# Fitting an antibody to a strand and a helix of a coenzyme PQQ synthesis protein

How does one antibody satisfy an exposed backbone, a greasy patch and a negative charge, all side by side? That is the problem posed by our target, a coenzyme PQQ synthesis protein from Actinomycetes. A strand offers hydrogen bonds that demand precise geometry, while the neighboring helix mixes hydrophobic side chains with a glutamate that is costly to bury unpaired.

Here is the target: MKIHSDRIAWQEIDGELVLLDLVSSSYLTTNQTGAFLAKLLQEEHTRDELASALVAEYEIDEAQAGADTDSFLSALSELDLLES

And here is our starting antibody Fv: VH: EVQLVESGGGLVQPGGSLRLSCAASGFTFSKYSMNWVRQAPGKGLEWVGEIEVIDDSITTHYAESVKGRFTISRDDSKNSLYLQMNSLKTEDTAVYYCARDPYMYVGDIFIQDGAAPWGQGTTVTVSS VL: DIVMTQTPLSLSVTPGQPASISCKSSQSLRDSRGRTFLNWVLQKPGQSPQRLIYEISNRYSGVPDRFSGSGSGTDFTLKISRVEAEDVGVYYCMQDLRGYTFGQGTKLEIK

Predicted starting complex, target first:
């Protein structure tokens, strides 16, 4: 899984990250953990790799990291922002 | 592509009933709140009601002009929204549109969809 | 209940000239995170409504940049910098914070 980097603008507003699709003008607003996942997804990663990276970075349990990862990937998929 | 297609409109006498359908595609239907909007001939847009989804809870809200007569429901397995219209009045004559909310939350993530179109509408005529 | 009040209700514009439409809400359209749920919708003759602007000033895909939205508090404005023939129709301001509420509409015509 990888983000469509070529069509996305990244903005930080009031401590939140905004991912804007320049083609559709759709966007999402995410917090610190979603921003971390978005940065990782500039390169190809599996769902489990992303969840493990959250556990390592933020000292949260695997269940919470999985839920946060699944929510973020679901949001990207809803806006068609994931490659392959 | 997000698509909404209304159907079930027709001619009905005052006091009669009709059921409108809205078929949805191109998005995760179960996650979005849906609205019915109508437009009487030569008039502006008027909200009819909504079926709201918040944390998997479903609630309905109605304009005063239709409360007690109209019922909004959904069937997520069929990607379909419904408007049951009872005790119809001549004032209910309109084109009826369904519309998806362009906003949703996934956990704490806010999503705005830049391509949330309206349906094409279905015509209801209430006449003696 | 949120009431949306639009002015003017009718507007006749020479092609190439600017147009401005005002909208006032009876209460705040901001959610707890500071987003303002004010939209502009256009209905061209014989067509279903189409979305133009969300969150005061953001254009939907395919909407020309001659359309701009602005506002703060409860007062909002849609501007068309240079009206073209294809812009004719009825313009509605609309809130979608709680259900939908529409203004009365502004009919734009070409002189």
């Amino acid at each position: 899984m990888k983000i469509h980097s070529d069509r996305i603008a990244w903005q930080e507003i009031d401590g939140e990250l905004v991912l804007l699709d320049l083609v559709s003008s759709s966007y999402l607003t995410t917090n610190q953990t979603g921003a971390f996942l978005a940065k990782l997804l500039q390169e190809e990663h599996t769902r489990d790799e992303l969840a493990s990276a959250l556990v390592a970075e933020y000292e949260i349990d695997e269940a919470q990291a999985g839920a946060d990862t699944d929510s973020f990937l679901s949001a990207l998929s809803e806006l068609d922002l994931l490659e392959s | 592509e997000v698509q909404l297609v209304e159907s079930g409109g027709g001619l009905v006498q005052p006091g009669g009933s009709l059921r409108l359908s809205c078929a949805a595609s191109g998005f995760t239907f179960s996650k979005y709140s849906m609205n019915w909007v109508r437009q009487a001939p030569g008039k502006g847009l008027e909200w009819v009601g909504e079926i709201e989804v918040i944390d998997d809870s479903i609630t309905t809200h109605y304009a005063e002009s239709v409360k007690g007569r109209f019922t909004i429901s959904r069937d997520d397995s069929k990607n379909s929204l419904y408007l049951q219209m009872n005790s119809l009045k001549t004032e209910d004559t309109a084109v009826y549109y369904c519309a998806r909310d362009p906003y949703m939350y996934v956990g704490d993530i806010f999503i705005q969809d830049g391509a949330a179109p309206w349906g094409q509408g279905t015509t209801v005529t209430v006449s003696s | 209940d949120i009431v949306m009040t639009q002015t003017p209700l009718s507007l006749s514009v020479t092609p190439g000239q600017p147009a401005s439409i005002s909208c006032k809400s009876s209460q705040s359209l901001r959610d707890s995170r500071g987003r303002t749920f004010l939209n502009w919708v256009l209905q061209k003759p014989g067509q279903s409504p189409q979305r133009l602007i969300y969150e005061i000033s953001n254009r939907y895909s395919g909407v020309p940049d001659r359309f701009s939205g602005s506002g703060s508090g409860t007062d909002f404005t849609l501007k068309i910098s240079r009206v073209e023939a294809e812009d004719v129709g009825v313009y509605y301001c609309m809130q979608d914070l709680r259900g939908y509420t529409f203004g009365q509409g502004t009919k734009l015509e070409i002189k």

Every structure and outcome I describe is computed, and none has experimental confirmation. Residues are numbered sequentially along each chain.

At the start, the heavy-chain CDR-H3 loop pairs its backbone with target Y27 and T29 and lays hydrophobic side chains against the helix. Heavy-chain T28 and Y32 hydrogen-bond to target E78, and the light chain reaches target S25, Y27 and T29. Each mutant is made from the running best, and its substitution is carried forward only if it ranks higher.

## The middle of CDR-H3

We begin with heavy-chain F110->L. The phenylalanine rests against target Y27 and shares a backbone hydrogen bond with T29. The mutant is predicted to bind less tightly than the running best. Its placement is uncertain, so we can only infer that leucine is a poor stand-in for an aromatic ring beside that tyrosine.

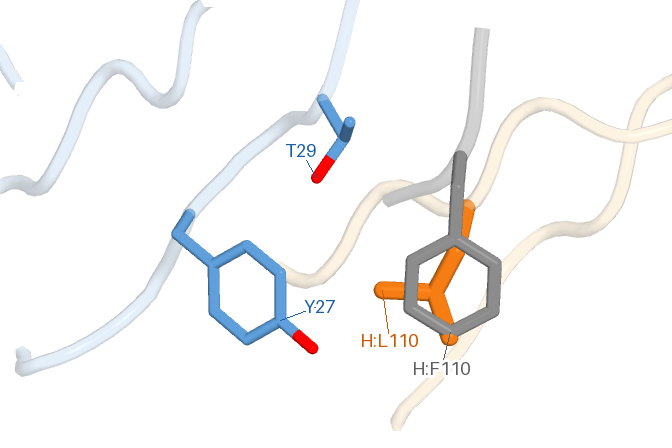
Heavy-chain F110->L is laid onto the earlier pose, with the old side chain gray, the new one orange, and target Y27 and T29 blue. Here and below, any dashes link polar atoms that lie close in one sampled model; the description keeps to bonds found in a majority of the models.

Next door is heavy-chain I109->L, where isoleucine nestles among target L28, S71, F72 and A75. Should we make this substitution, recognition is expected to deteriorate. No dependable structure emerges. Since the two residues are isomers, the patch probably cares about where a side chain branches as well as how greasy it is.

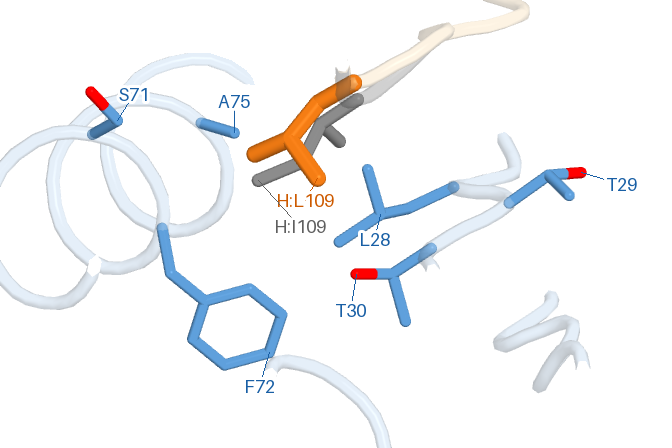
Heavy-chain I109->L appears with target L28, S71, F72 and A75.

Now take heavy-chain I111->M. This isoleucine lies against target A75, E78 and L79. The predicted effect on binding is neutral, so isoleucine stays. The antibody adopts a different pose, with methionine touching target L28, F72 and A75, apparently trading one set of hydrophobic contacts for a comparable one.

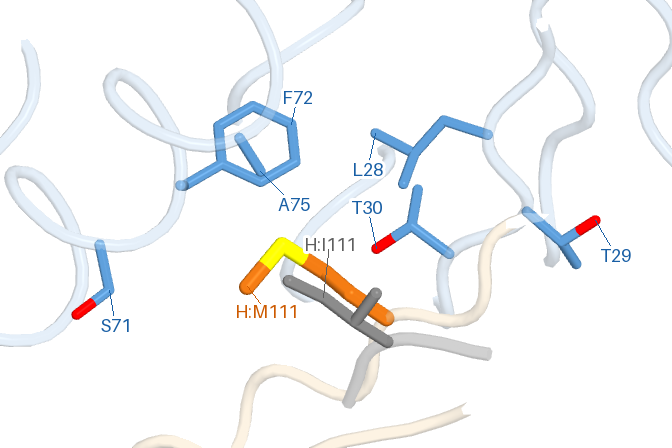
Heavy-chain I111->M is shown near target L28, F72 and A75, with the old binder laid onto the new pose.

## CDR-L2 beside the strand

Light-chain S61->N changes a serine that only grazes target S24 and S25. With this substitution, the complex is predicted to form less readily. The mutant cannot be positioned reliably, and such faint original contacts do not explain the loss.

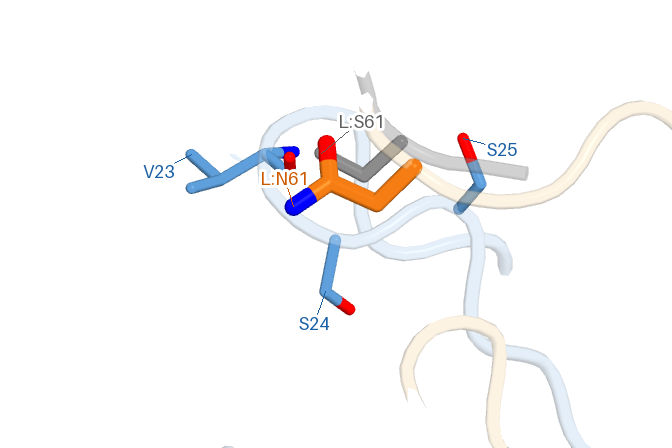
Light-chain S61->N appears with target V23, S24 and S25.

In light-chain E55->I, the outgoing glutamate hydrogen-bonds to target Y27. Predicted affinity goes down. We have no trustworthy view of the new contacts, but an isoleucine side chain cannot accept a hydrogen bond, so the tyrosine hydroxyl probably loses its partner.

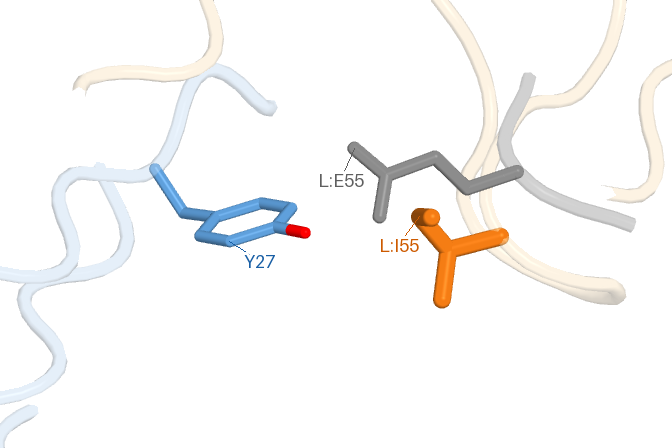
Light-chain E55->I appears with target Y27.

## CDR-H3 across helix and strand

Back on the long loop, heavy-chain I111->H replaces the isoleucine that meets target A75, E78 and L79. The modelled complex is less tightly bound than the running best. Its geometry is unresolved, though a rigid ring may be harder to accommodate here than flexible methionine.

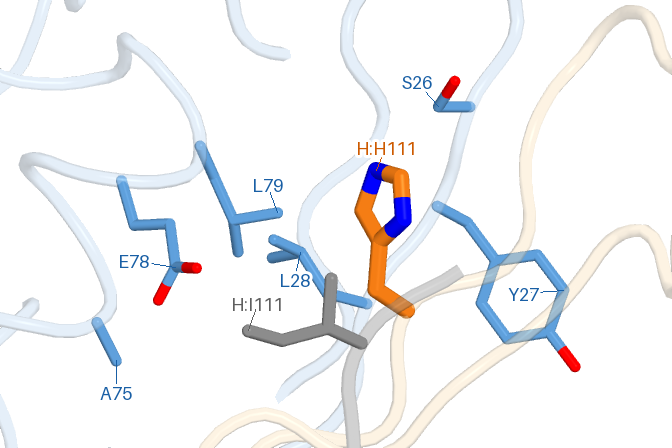
Heavy-chain I111->H appears with target S26, L28, A75, E78 and L79.

Consider heavy-chain M104->R, at a methionine that leans on target E78. Make this substitution, and recognition is predicted to improve greatly. The mutant becomes the running best.

You might assume a salt bridge, yet in this structure the arginine merely brushes target L79. The whole pose shifts. Heavy-chain V106 gains contact with target E78 and L79, and heavy-chain D108 gains a backbone hydrogen bond to target T30, while heavy-chain T28 and Y32 let go of target E78. The benefit plausibly comes from reseating the loop, perhaps helped by positive charge near the glutamate.

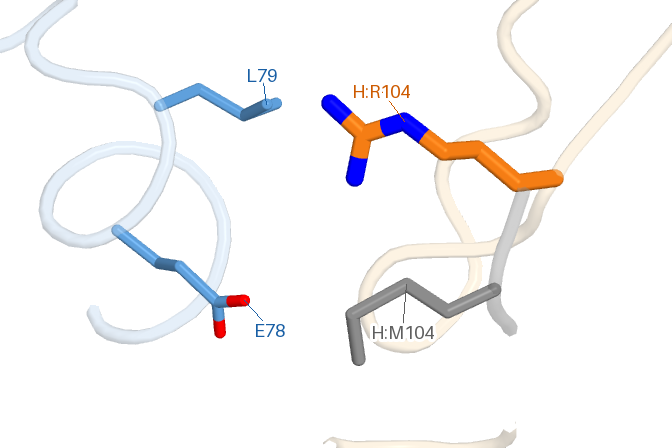
Heavy-chain M104->R appears with target E78 and L79.

With arginine in place, we come to heavy-chain Q112->W. The glutamine pairs its backbone with that of target Y27. Judged against the running best, the computed effect is neutral, and we keep glutamine. Tryptophan preserves the bond and adds packing against target Y27 and T29. Because the extra contact buys nothing evident, the backbone seems to matter most here.

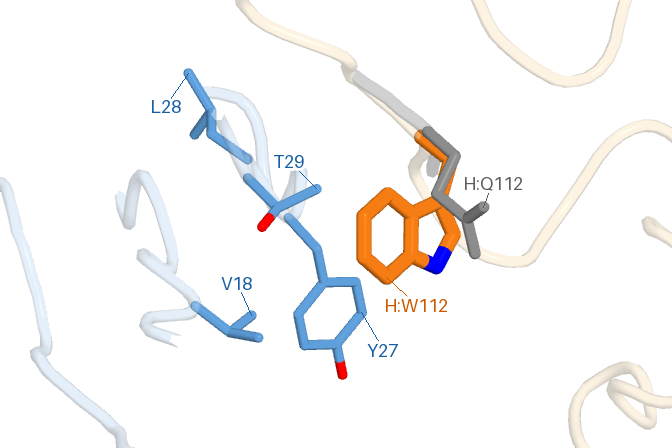
Heavy-chain Q112->W appears with target V18, Y27, L28 and T29.

Heavy-chain G107->A adds a methyl group to a glycine that scarcely reaches target A75. Upon this substitution, the complex is expected to form far less readily. No clear arrangement is predicted. The loop may need a backbone turn that glycine makes easily, or there may be no room beside the helix.

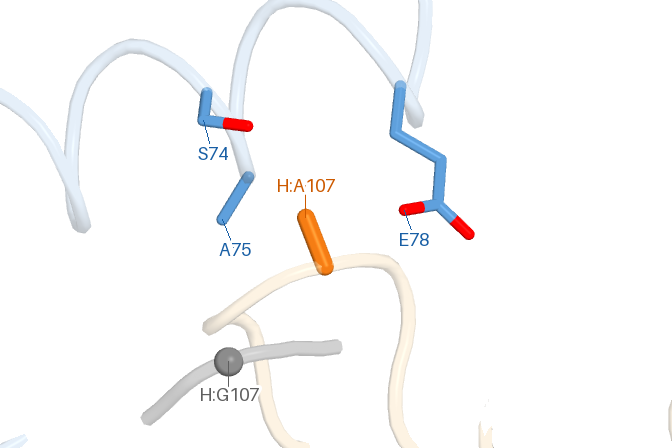
Heavy-chain G107->A is laid onto the earlier pose beside target S74, A75 and E78.

What about heavy-chain I111->F? In the shifted pose, the isoleucine contacts target L28 and L79. Computed affinity falls sharply. The new contacts are unknown, but phenylalanine and histidine together suggest that this space takes rings badly.

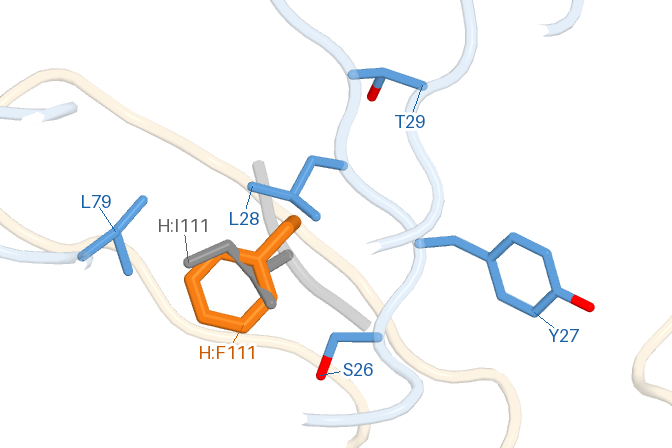
Heavy-chain I111->F is laid onto the earlier pose beside target S26, L28 and L79.

Heavy-chain D108->H replaces an aspartate that has a backbone hydrogen bond to target T30 and another hydrogen bond to N31. This mutant is predicted to bind less tightly than the running best. It docks differently, with histidine making backbone hydrogen bonds to target N31, T33 and D68, bonding further to D68, and touching T33 and I60. Those contacts sound attractive, but they presumably fail to repay the loss of the previous fit.

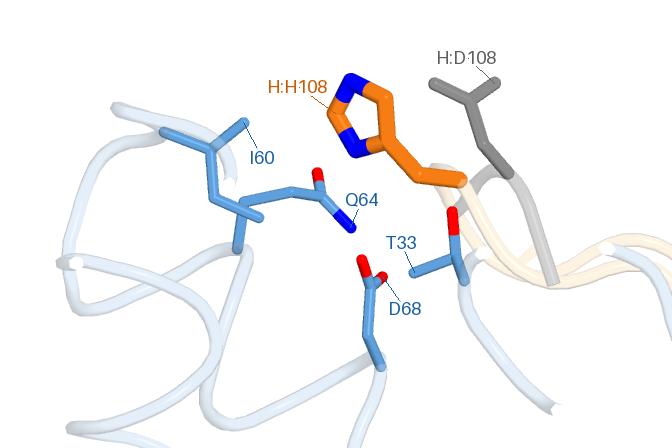
Heavy-chain D108->H is shown near target T33, I60, Q64 and D68, with the old binder laid onto the new pose.

In heavy-chain V106->R, we change a valine seated on target A75, E78 and L79. Should arginine go here, recognition is expected to deteriorate severely. There is no reliable pose to inspect. My reading is that a long, charged side chain spoils a close hydrophobic fit, even with a glutamate nearby.

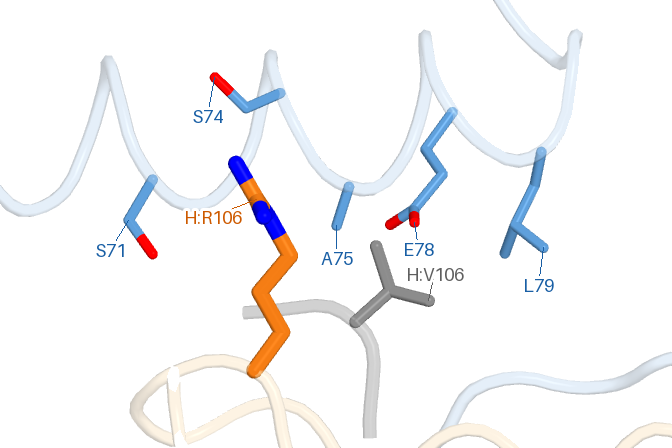
Heavy-chain V106->R appears with target A75, E78 and L79.

Farther along is heavy-chain G114->L, at a glycine with no consistent target contact. The predicted effect on binding is an improvement, and this becomes the running best. Leucine pairs its backbone with target S25 and lies against S25 and Y27. Elsewhere, heavy-chain K31 gains a salt bridge to target E78, and heavy-chain D113 a hydrogen bond to target S26. Replacing a floppy glycine probably helps extend the pairing along the strand.

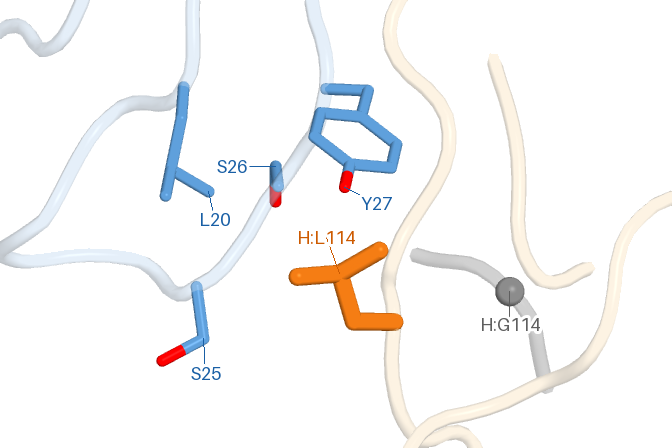
Heavy-chain G114->L appears with target L20, S25, S26 and Y27.

Carrying that leucine forward, we turn to heavy-chain V106->F. The valine still sits on target A75, E78 and L79. With phenylalanine, the modelled complex forms far less readily. Its structure is uncertain, but since a hydrophobic and a charged replacement both fare badly, size is the likely shared problem.

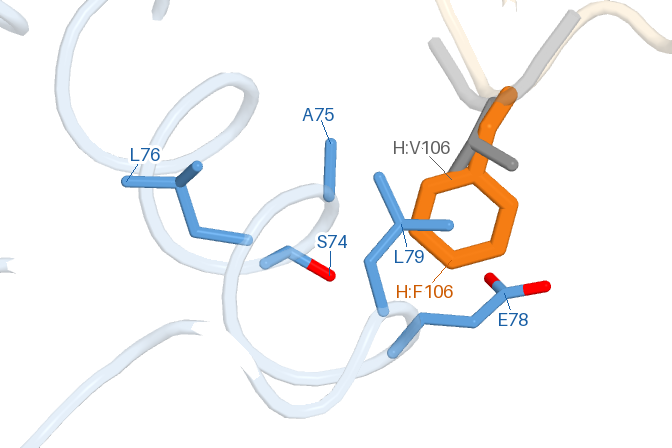
Heavy-chain V106->F is laid onto the earlier pose beside target A75, E78 and L79.

Heavy-chain I111->Q puts an amide where isoleucine touches target L28 and L79. Predicted affinity goes up, giving us a new running best. Glutamine hydrogen-bonds to target S26 and rests against S26 and L28, while heavy-chain D113 gives up its bond to that serine. Like methionine, glutamine is flexible enough to adapt, and its polar tip probably supplies the advantage.

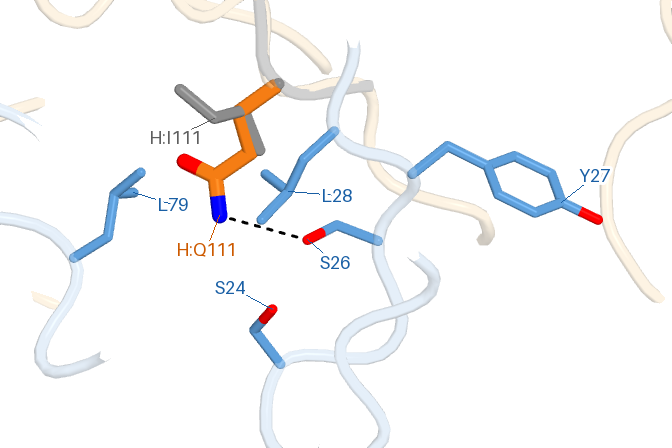
Heavy-chain I111->Q appears with target S26, L28 and L79.

Now heavy-chain L114->K replaces the leucine that bonds to the backbone of target S25 and contacts S25 and Y27. The mutant is predicted to bind about as tightly as the running best, so leucine remains. Lysine keeps the same contacts, suggesting that its hydrocarbon stem can do leucine's job.

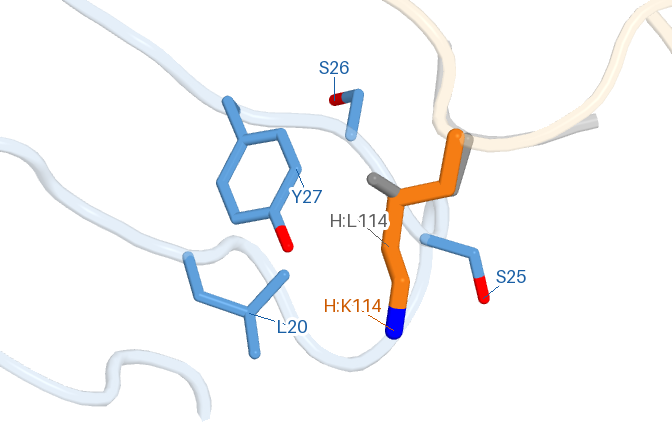
Heavy-chain L114->K appears with target L20, S25, S26 and Y27.

## The interface as a whole

The best design overall carries heavy-chain M104->R/I111->Q/G114->L. It is predicted to bind far better than the start, and its interface is modelled with confidence.

Here is its sequence: VH: EVQLVESGGGLVQPGGSLRLSCAASGFTFSKYSMNWVRQAPGKGLEWVGEIEVIDDSITTHYAESVKGRFTISRDDSKNSLYLQMNSLKTEDTAVYYCARDPYRYVGDIFQQDLAAPWGQGTTVTVSS VL: DIVMTQTPLSLSVTPGQPASISCKSSQSLRDSRGRTFLNWVLQKPGQSPQRLIYEISNRYSGVPDRFSGSGSGTDFTLKISRVEAEDVGVYYCMQDLRGYTFGQGTKLEIK

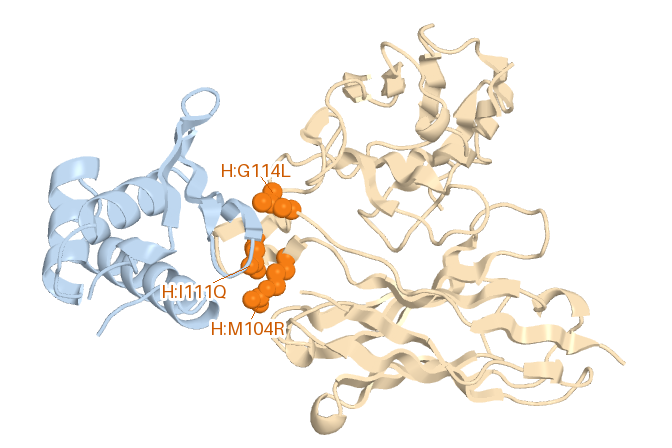
The whole final complex shows the target in pale blue and the binder in pale orange, with the side chains of heavy-chain M104->R/I111->Q/G114->L as orange spheres.

So what does this target want? Along the strand, the predictions favor backbone pairing, with heavy-chain F110, Q112 and L114 meeting target T29, Y27 and S25. Heavy-chain position 110 prefers phenylalanine to leucine, 112 accepts glutamine or tryptophan, and 114 benefits from a side chain with some hydrocarbon length. Polar partners complete this edge: heavy-chain Q111 for target S26, heavy-chain D108 for target T30 and N31, and light-chain R35 for target T29.

Against the helix, they favor compact, beta-branched side chains. Heavy-chain V106 covers target A75, E78 and L79, while heavy-chain I109 sits among target L28, F72, A75, L76 and L79. Positive charge suits the rim, where heavy-chain K31 and R104 both form salt bridges with target E78 in the final model.

Finally, the predictions favor keeping light-chain E55 and S61 and heavy-chain G107, D108 and I109, and avoiding bulk at heavy-chain position 106 and rings at 111.